The target is an L,D-TPase catalytic domain-containing protein from Ligilactobacillus.

Target sequence: MVSLNKLRSYATQIANPTHKTAANKNNNHQKQDTHTTTSNSVVDWRGPSENKPYPDVNKYPNMWVKVSTTDRRVYLMDGKKVLYTMLCSPGAKGQETPKGTFEIQPERGDNFFNQGSGEGANYWVSFKDHGIYLFHSVPVDKDGNYNEQEAKELGKSSNSHGCVRLSVSDAKWFYKNIKTGTKVVIE

Starting minibinder sequence: MEEIIKEIFRRLKIDVPISPEFLEAGEKFIEENPELVLDFLEGKIDEEEFLRKFGKLHRKYYPAKI

Every structure and every effect on binding described here is a computed prediction, not a measurement.

The first candidate is I14Q/K65R. Binder Ile14 rests against target Asp129 and His130, while Lys65, in the binder's tail, lies along target Ile132 and Tyr133 and forms a backbone hydrogen bond with Ile132. The candidate ranks lower than the starting design, which remains the incumbent. The model cannot place it reliably, so its contacts cannot show which substitution is responsible.

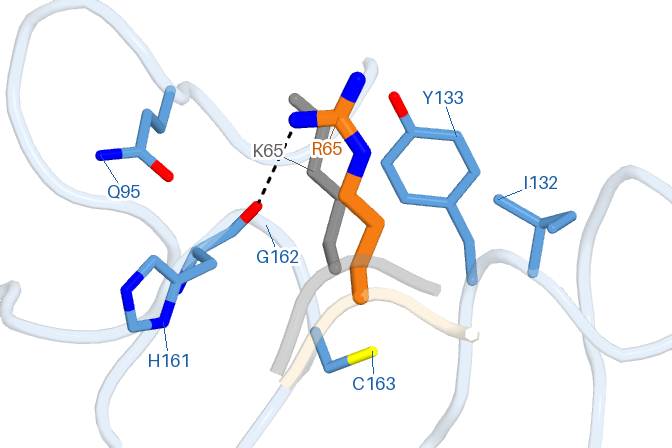
K65R near target Ile132, Tyr133 and His161, with the old side chain gray, the new one orange and target residues blue. Here and below, any dashes link polar atoms that lie close in one sampled model; a bond that most other predictions lack is treated as absent in the text.

In V16A/K28E, binder loop residue Val16 touches target Asp129 and Ile132, whereas Lys28, in helix 2, has no steady partner. Predicted affinity rises sharply, and this becomes the incumbent. Ala16 only grazes the same target residues, Glu28 makes no lasting contact, and binder His58 shifts from target Gly131 to His130 and the Asp129 backbone. A smaller residue 16 may let the binder settle differently, but the two substitutions cannot be credited separately.

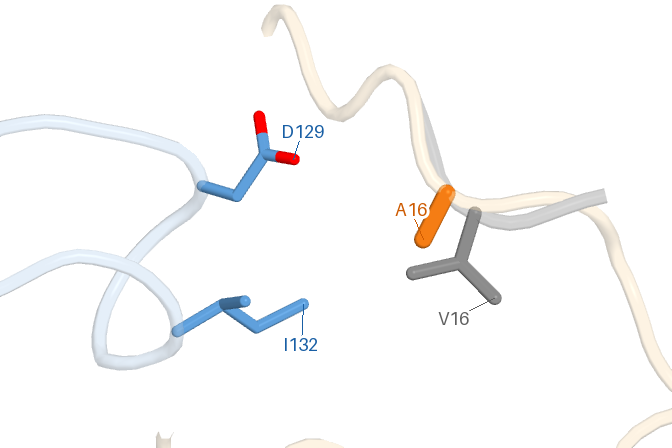
V16A beside target Asp129 and Ile132, with the old binder laid onto the new pose.

I66L alters the binder's last residue, which contacts target Phe112 and Glu119 and hydrogen-bonds through its backbone to His161. The ranking is essentially unchanged, and Ile66 stays. Leucine keeps those partners and adds target Gly120, suggesting that either hydrophobic isomer fits.

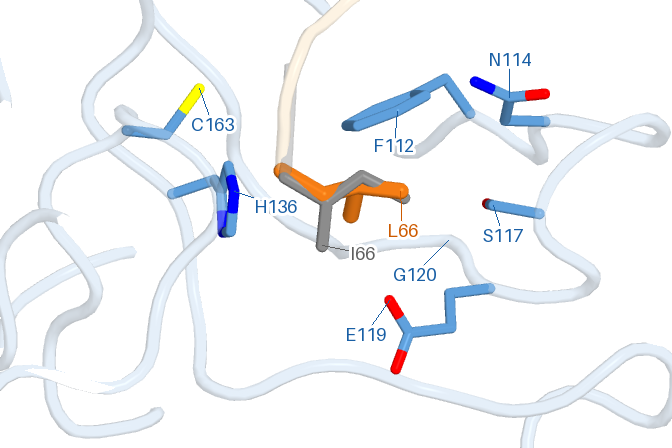
I66L among target Phe112, Glu119 and Gly120.

E7D shortens a side chain in binder helix 1 that leans on target Ile14. Predicted affinity holds level, so the incumbent stands. Aspartate retains that contact and hydrogen-bonds to target Tyr10, with no evident net benefit.

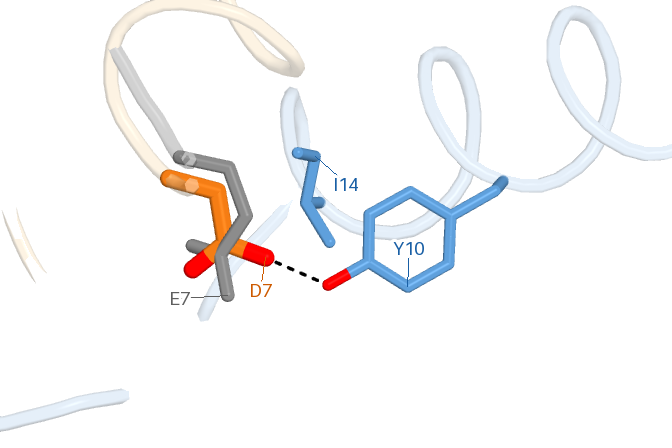
E7D with target Tyr10 and Ile14.

P63R replaces a proline in the binder's tail that lightly brushes target Asn114 and Ile132. The candidate is far less likely to bind, by the model, and is dropped. Arginine touches the same residues just as faintly, so contacts do not explain the loss. Proline's rigid ring may help hold the tail in shape.

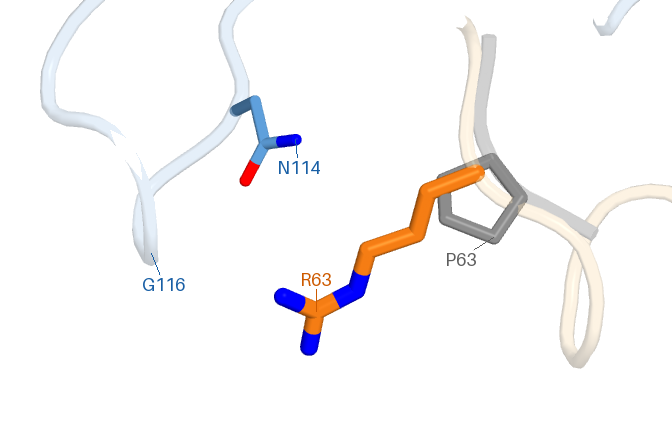
P63R near target Asn114 and Gly116.

Binder Arg59, in helix 4, has only glancing contact with target Glu107 and His130. Its substitution, R59T, is predicted to impair binding and is not kept. Threonine has no steady target partner. The loss may reflect a missing attraction to Glu107, or threonine's poorer fit in a helix.

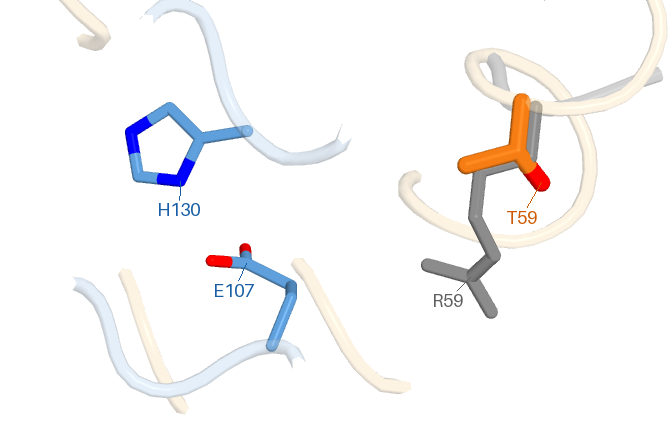
R59T with target Glu107 and His130.

E35N removes a charge from binder helix 3, where the glutamate just reaches target Ser3. The candidate ranks alongside the incumbent and does not replace it. Asparagine hydrogen-bonds to Ser3, but a bond at the interface's edge may merely substitute for one to water.

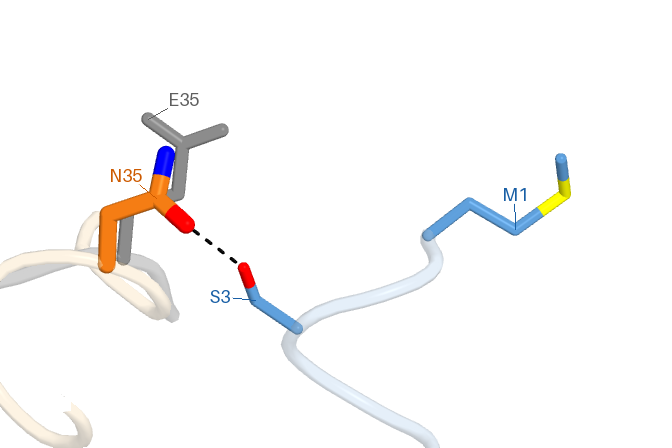
E35N near target Met1 and Ser3.

D15S/E47Y changes two acidic binder residues. Asp15, in the loop, forms a salt bridge with target Lys128 while sitting near the like-charged Asp129, and Glu47, in helix 4, skims target His130. Predicted affinity falls, and the pair is discarded. Ser15 hydrogen-bonds to Lys128 and Asp129, Tyr47 meets target Pro106, and binder Pro34 loses target Ser3 and Leu4. The salt bridge may be worth more than these neutral bonds, although the tyrosine could also be at fault.

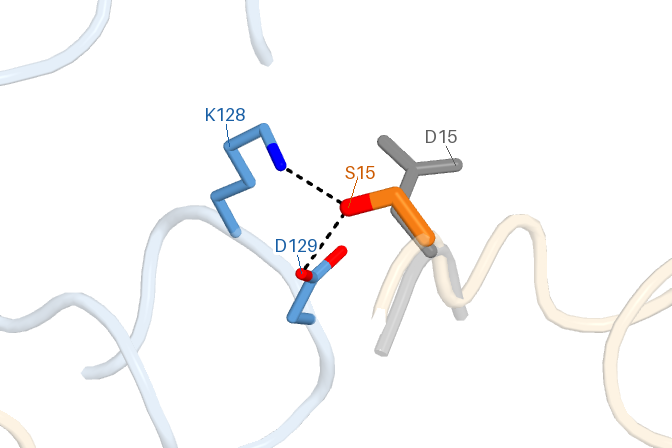
D15S beside target Lys128 and Asp129.

I14M puts a flexible, unbranched side chain where binder Ile14 meets target Asp129 and His130. It ranks lower, so isoleucine stays. Methionine touches only His130, binder Asp15 loses its backbone bond to Asp129, and binder His58 leaves His130. Isoleucine's branched shape probably braces this loop better.

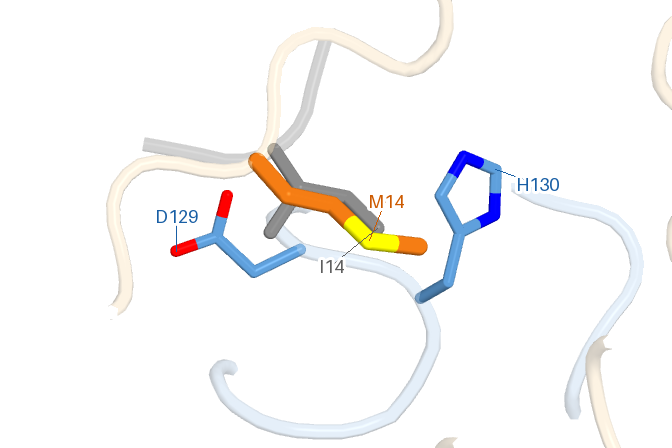
I14M with target Asp129 and His130.

A16P revisits the binder alanine that sits lightly against target Asp129 and Ile132. The model predicts greatly impaired binding, and Ala16 is retained. Proline's own contacts are similar, but binder His58 loses its bond to the Asp129 backbone. A ring that restricts the backbone and removes its amide hydrogen may distort the loop.

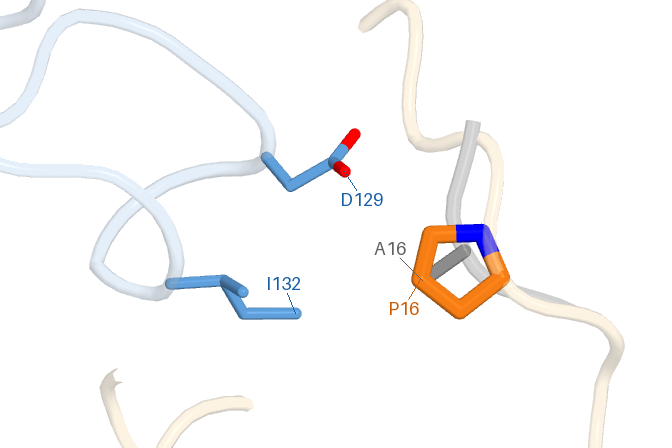
A16P next to target Asp129 and Ile132.

H58F replaces that histidine in binder helix 4, which hydrogen-bonds to the backbone of target Asp129 and contacts His130. The candidate is more likely to bind, by the model, and becomes the incumbent. Phenylalanine lies against target Ile132 instead, while binder Ile14 loses touch with Asp129. Covering a hydrophobic side chain with a nonpolar ring apparently outweighs the lost hydrogen bond.

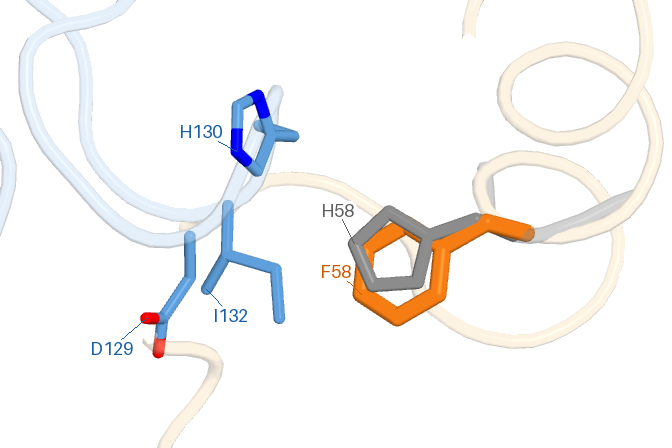
H58F with target Asp129, His130 and Ile132.

S19L changes a binder loop residue with no steady target contact. Predicted affinity rises, and the substitution is carried forward. Leucine has no target partner either, but the tail rearranges: binder Lys65 gains backbone bonds with target Gly162 and Cys163, Ile66 reaches target Gly120, and Ala64 and Ile66 release target Asn114. The effect seems indirect, and how it reaches the tail is unclear.

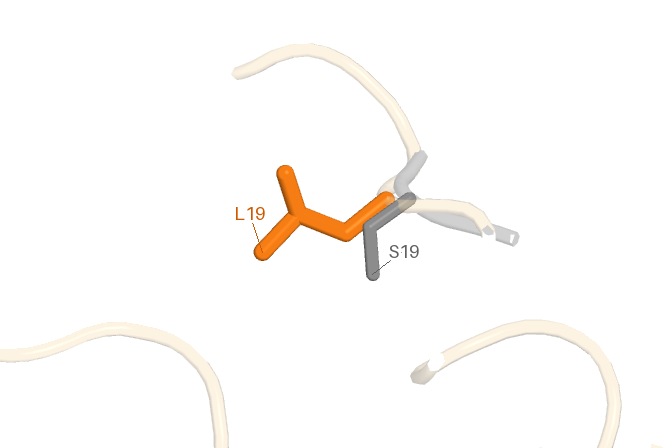
S19L, with no target residue close enough to be drawn.

I66S makes the binder's last side chain small and polar. Ile66 now nestles among target Phe112, Glu119, Gly120 and Pro139, with backbone bonds to His161 and Arg165. The candidate ranks lower and is set aside. Serine adds hydrogen bonds to Glu119 and His161 but loses Gly120, Pro139 and Arg165, and binder Lys65 parts from the backbone of target Gly162 and Cys163. Since leucine was tolerated, hydrophobic bulk seems to be what matters.

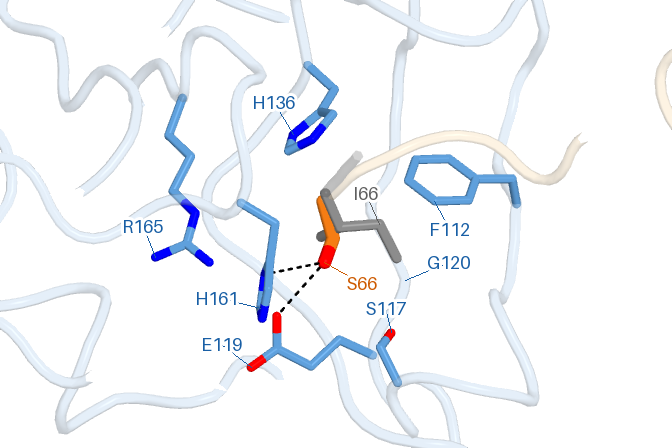
I66S among target Phe112, Glu119, His161 and Arg165.

D15P/I66L pairs leucine in that same pocket with a substitution at binder Asp15, which bridges to target Lys128 and bonds through its backbone to Asp129. Predicted affinity drops steeply, leaving the incumbent in place. No dependable binding arrangement emerges. Because I66L alone was neutral in an earlier incumbent, suspicion falls on proline, which can neither form a salt bridge nor donate a backbone hydrogen bond.

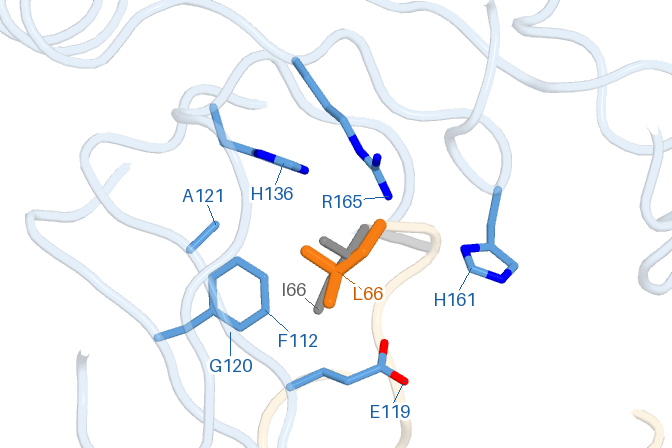
I66L with target Phe112, Glu119, His161 and Arg165.

P17G exchanges a rigid binder loop residue, which has no steady target contact, for the most flexible one. It is predicted to impair binding and is not adopted. Glycine also lacks a partner, yet binder Lys65 loses target His161, Gly162 and Cys163 as the tail returns to Asn114. A looser loop may position the rest of the binder less well.

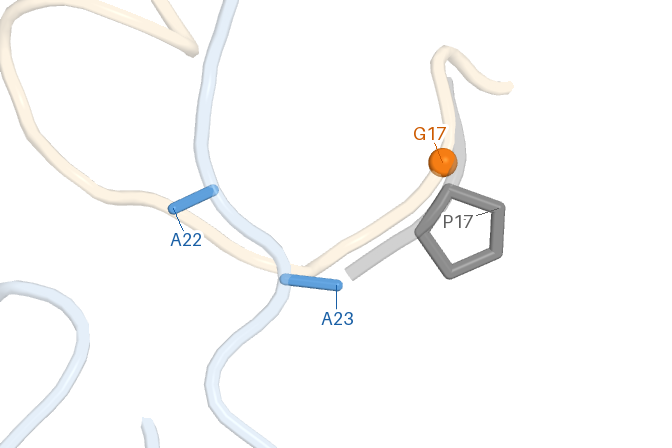
P17G with target Ala22 and Ala23.

E7R/D15F alters binder Glu7, which touches target Ile14, and binder Asp15, the partner of target Lys128. This candidate ranks far lower and is discarded. Arg7 still touches Ile14 and Phe15 keeps the backbone bond to target Asp129, but the salt bridge is gone, and binder Ile66 loses target Gly120 and Arg165. The result again fits a need for Asp15, without ruling out harm from Arg7.

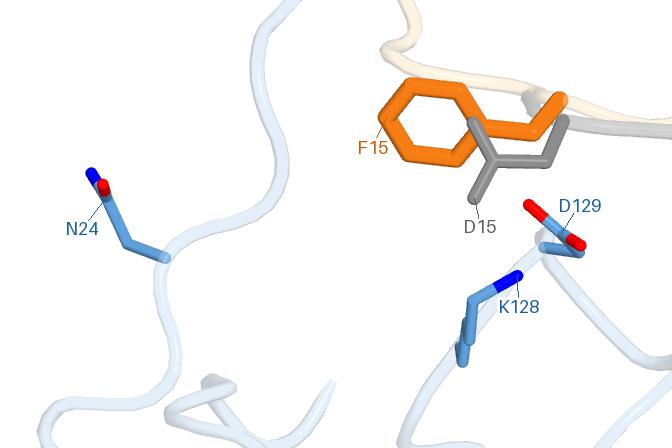
D15F near target Asn24, Lys128 and Asp129.

L12Q changes a residue in binder helix 1 that engages target His130 only through a backbone hydrogen bond. By the model, binding becomes much less likely, and Leu12 stays. Glutamine keeps that bond and adds side-chain contact and hydrogen bonding to His130, but binder Lys65 loses target His161, Gly162 and Cys163. Leucine may support the binder's own hydrophobic core, a role that extra polar contacts cannot replace.

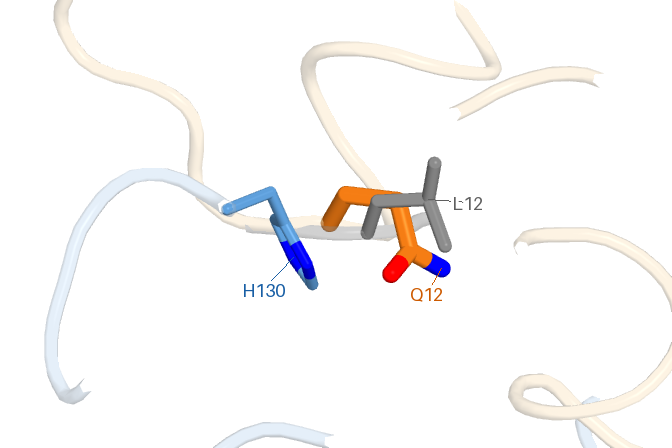
L12Q beside target His130.

In K6E/Y62I, binder Lys6, in helix 1, has no steady partner, while Tyr62, in the tail, rests on target Ile132. Predicted affinity falls sharply, and neither substitution is kept. Glu6 grazes target Lys20 and Ile62 still meets Ile132, but binder Glu48 loses target Pro106, and Lys65 loses its bonds with target Gly162 and Cys163. Either the charge reversal or the missing aromatic ring could be responsible.

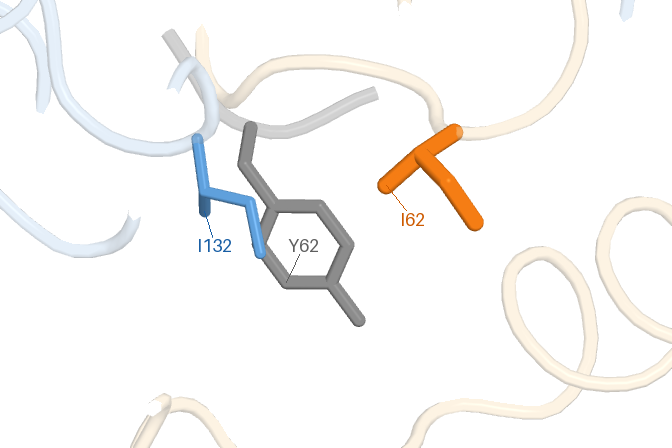
Y62I beside target Ile132, with the old binder laid onto the new pose.

The best design carries V16A/S19L/K28E/H58F. It ranks far higher than the starting design, and its interface is predicted with confidence.

Final sequence: MEEIIKEIFRRLKIDAPILPEFLEAGEEFIEENPELVLDFLEGKIDEEEFLRKFGKLFRKYYPAKI

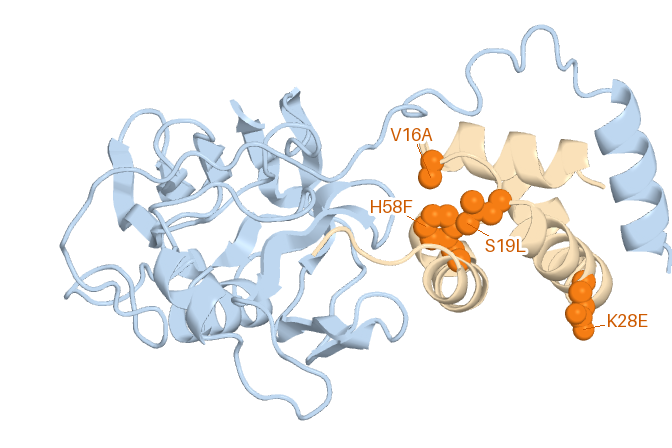
The final complex, with the target pale blue, the binder pale orange and the side chains that differ from the start as orange spheres.

The predictions favor a binder that covers three parts of this target. Along the helix bearing target Leu4, Leu7, Tyr10 and Ala11, nonpolar binder residues Ile4, Pro34, Val37, Leu38 and Leu41 supply the packing, though none was varied. Around target Lys128 to Ile132, the model prefers branched Ile14 against His130, phenylalanine over histidine at binder position 58 against Ile132, and probably an acidic residue 15 facing Lys128. In the tail, it favors backbone hydrogen bonds from binder residues 65 and 66 to target Ile132 and His161 to Cys163, ending in a bulky aliphatic side chain beside Phe112.

Binder residues with little direct side-chain contact also appear to matter, with Leu12, Pro17, Leu19, Arg59 and Pro63 each preferred to the alternative tried, and Ala16 and Glu28 favored as a pair. The predictions argue against proline at binder position 16 and probably 15, against loosening the backbone at 17 or 63, and against trading hydrophobic side chains at 12 or 66 for extra hydrogen bonds.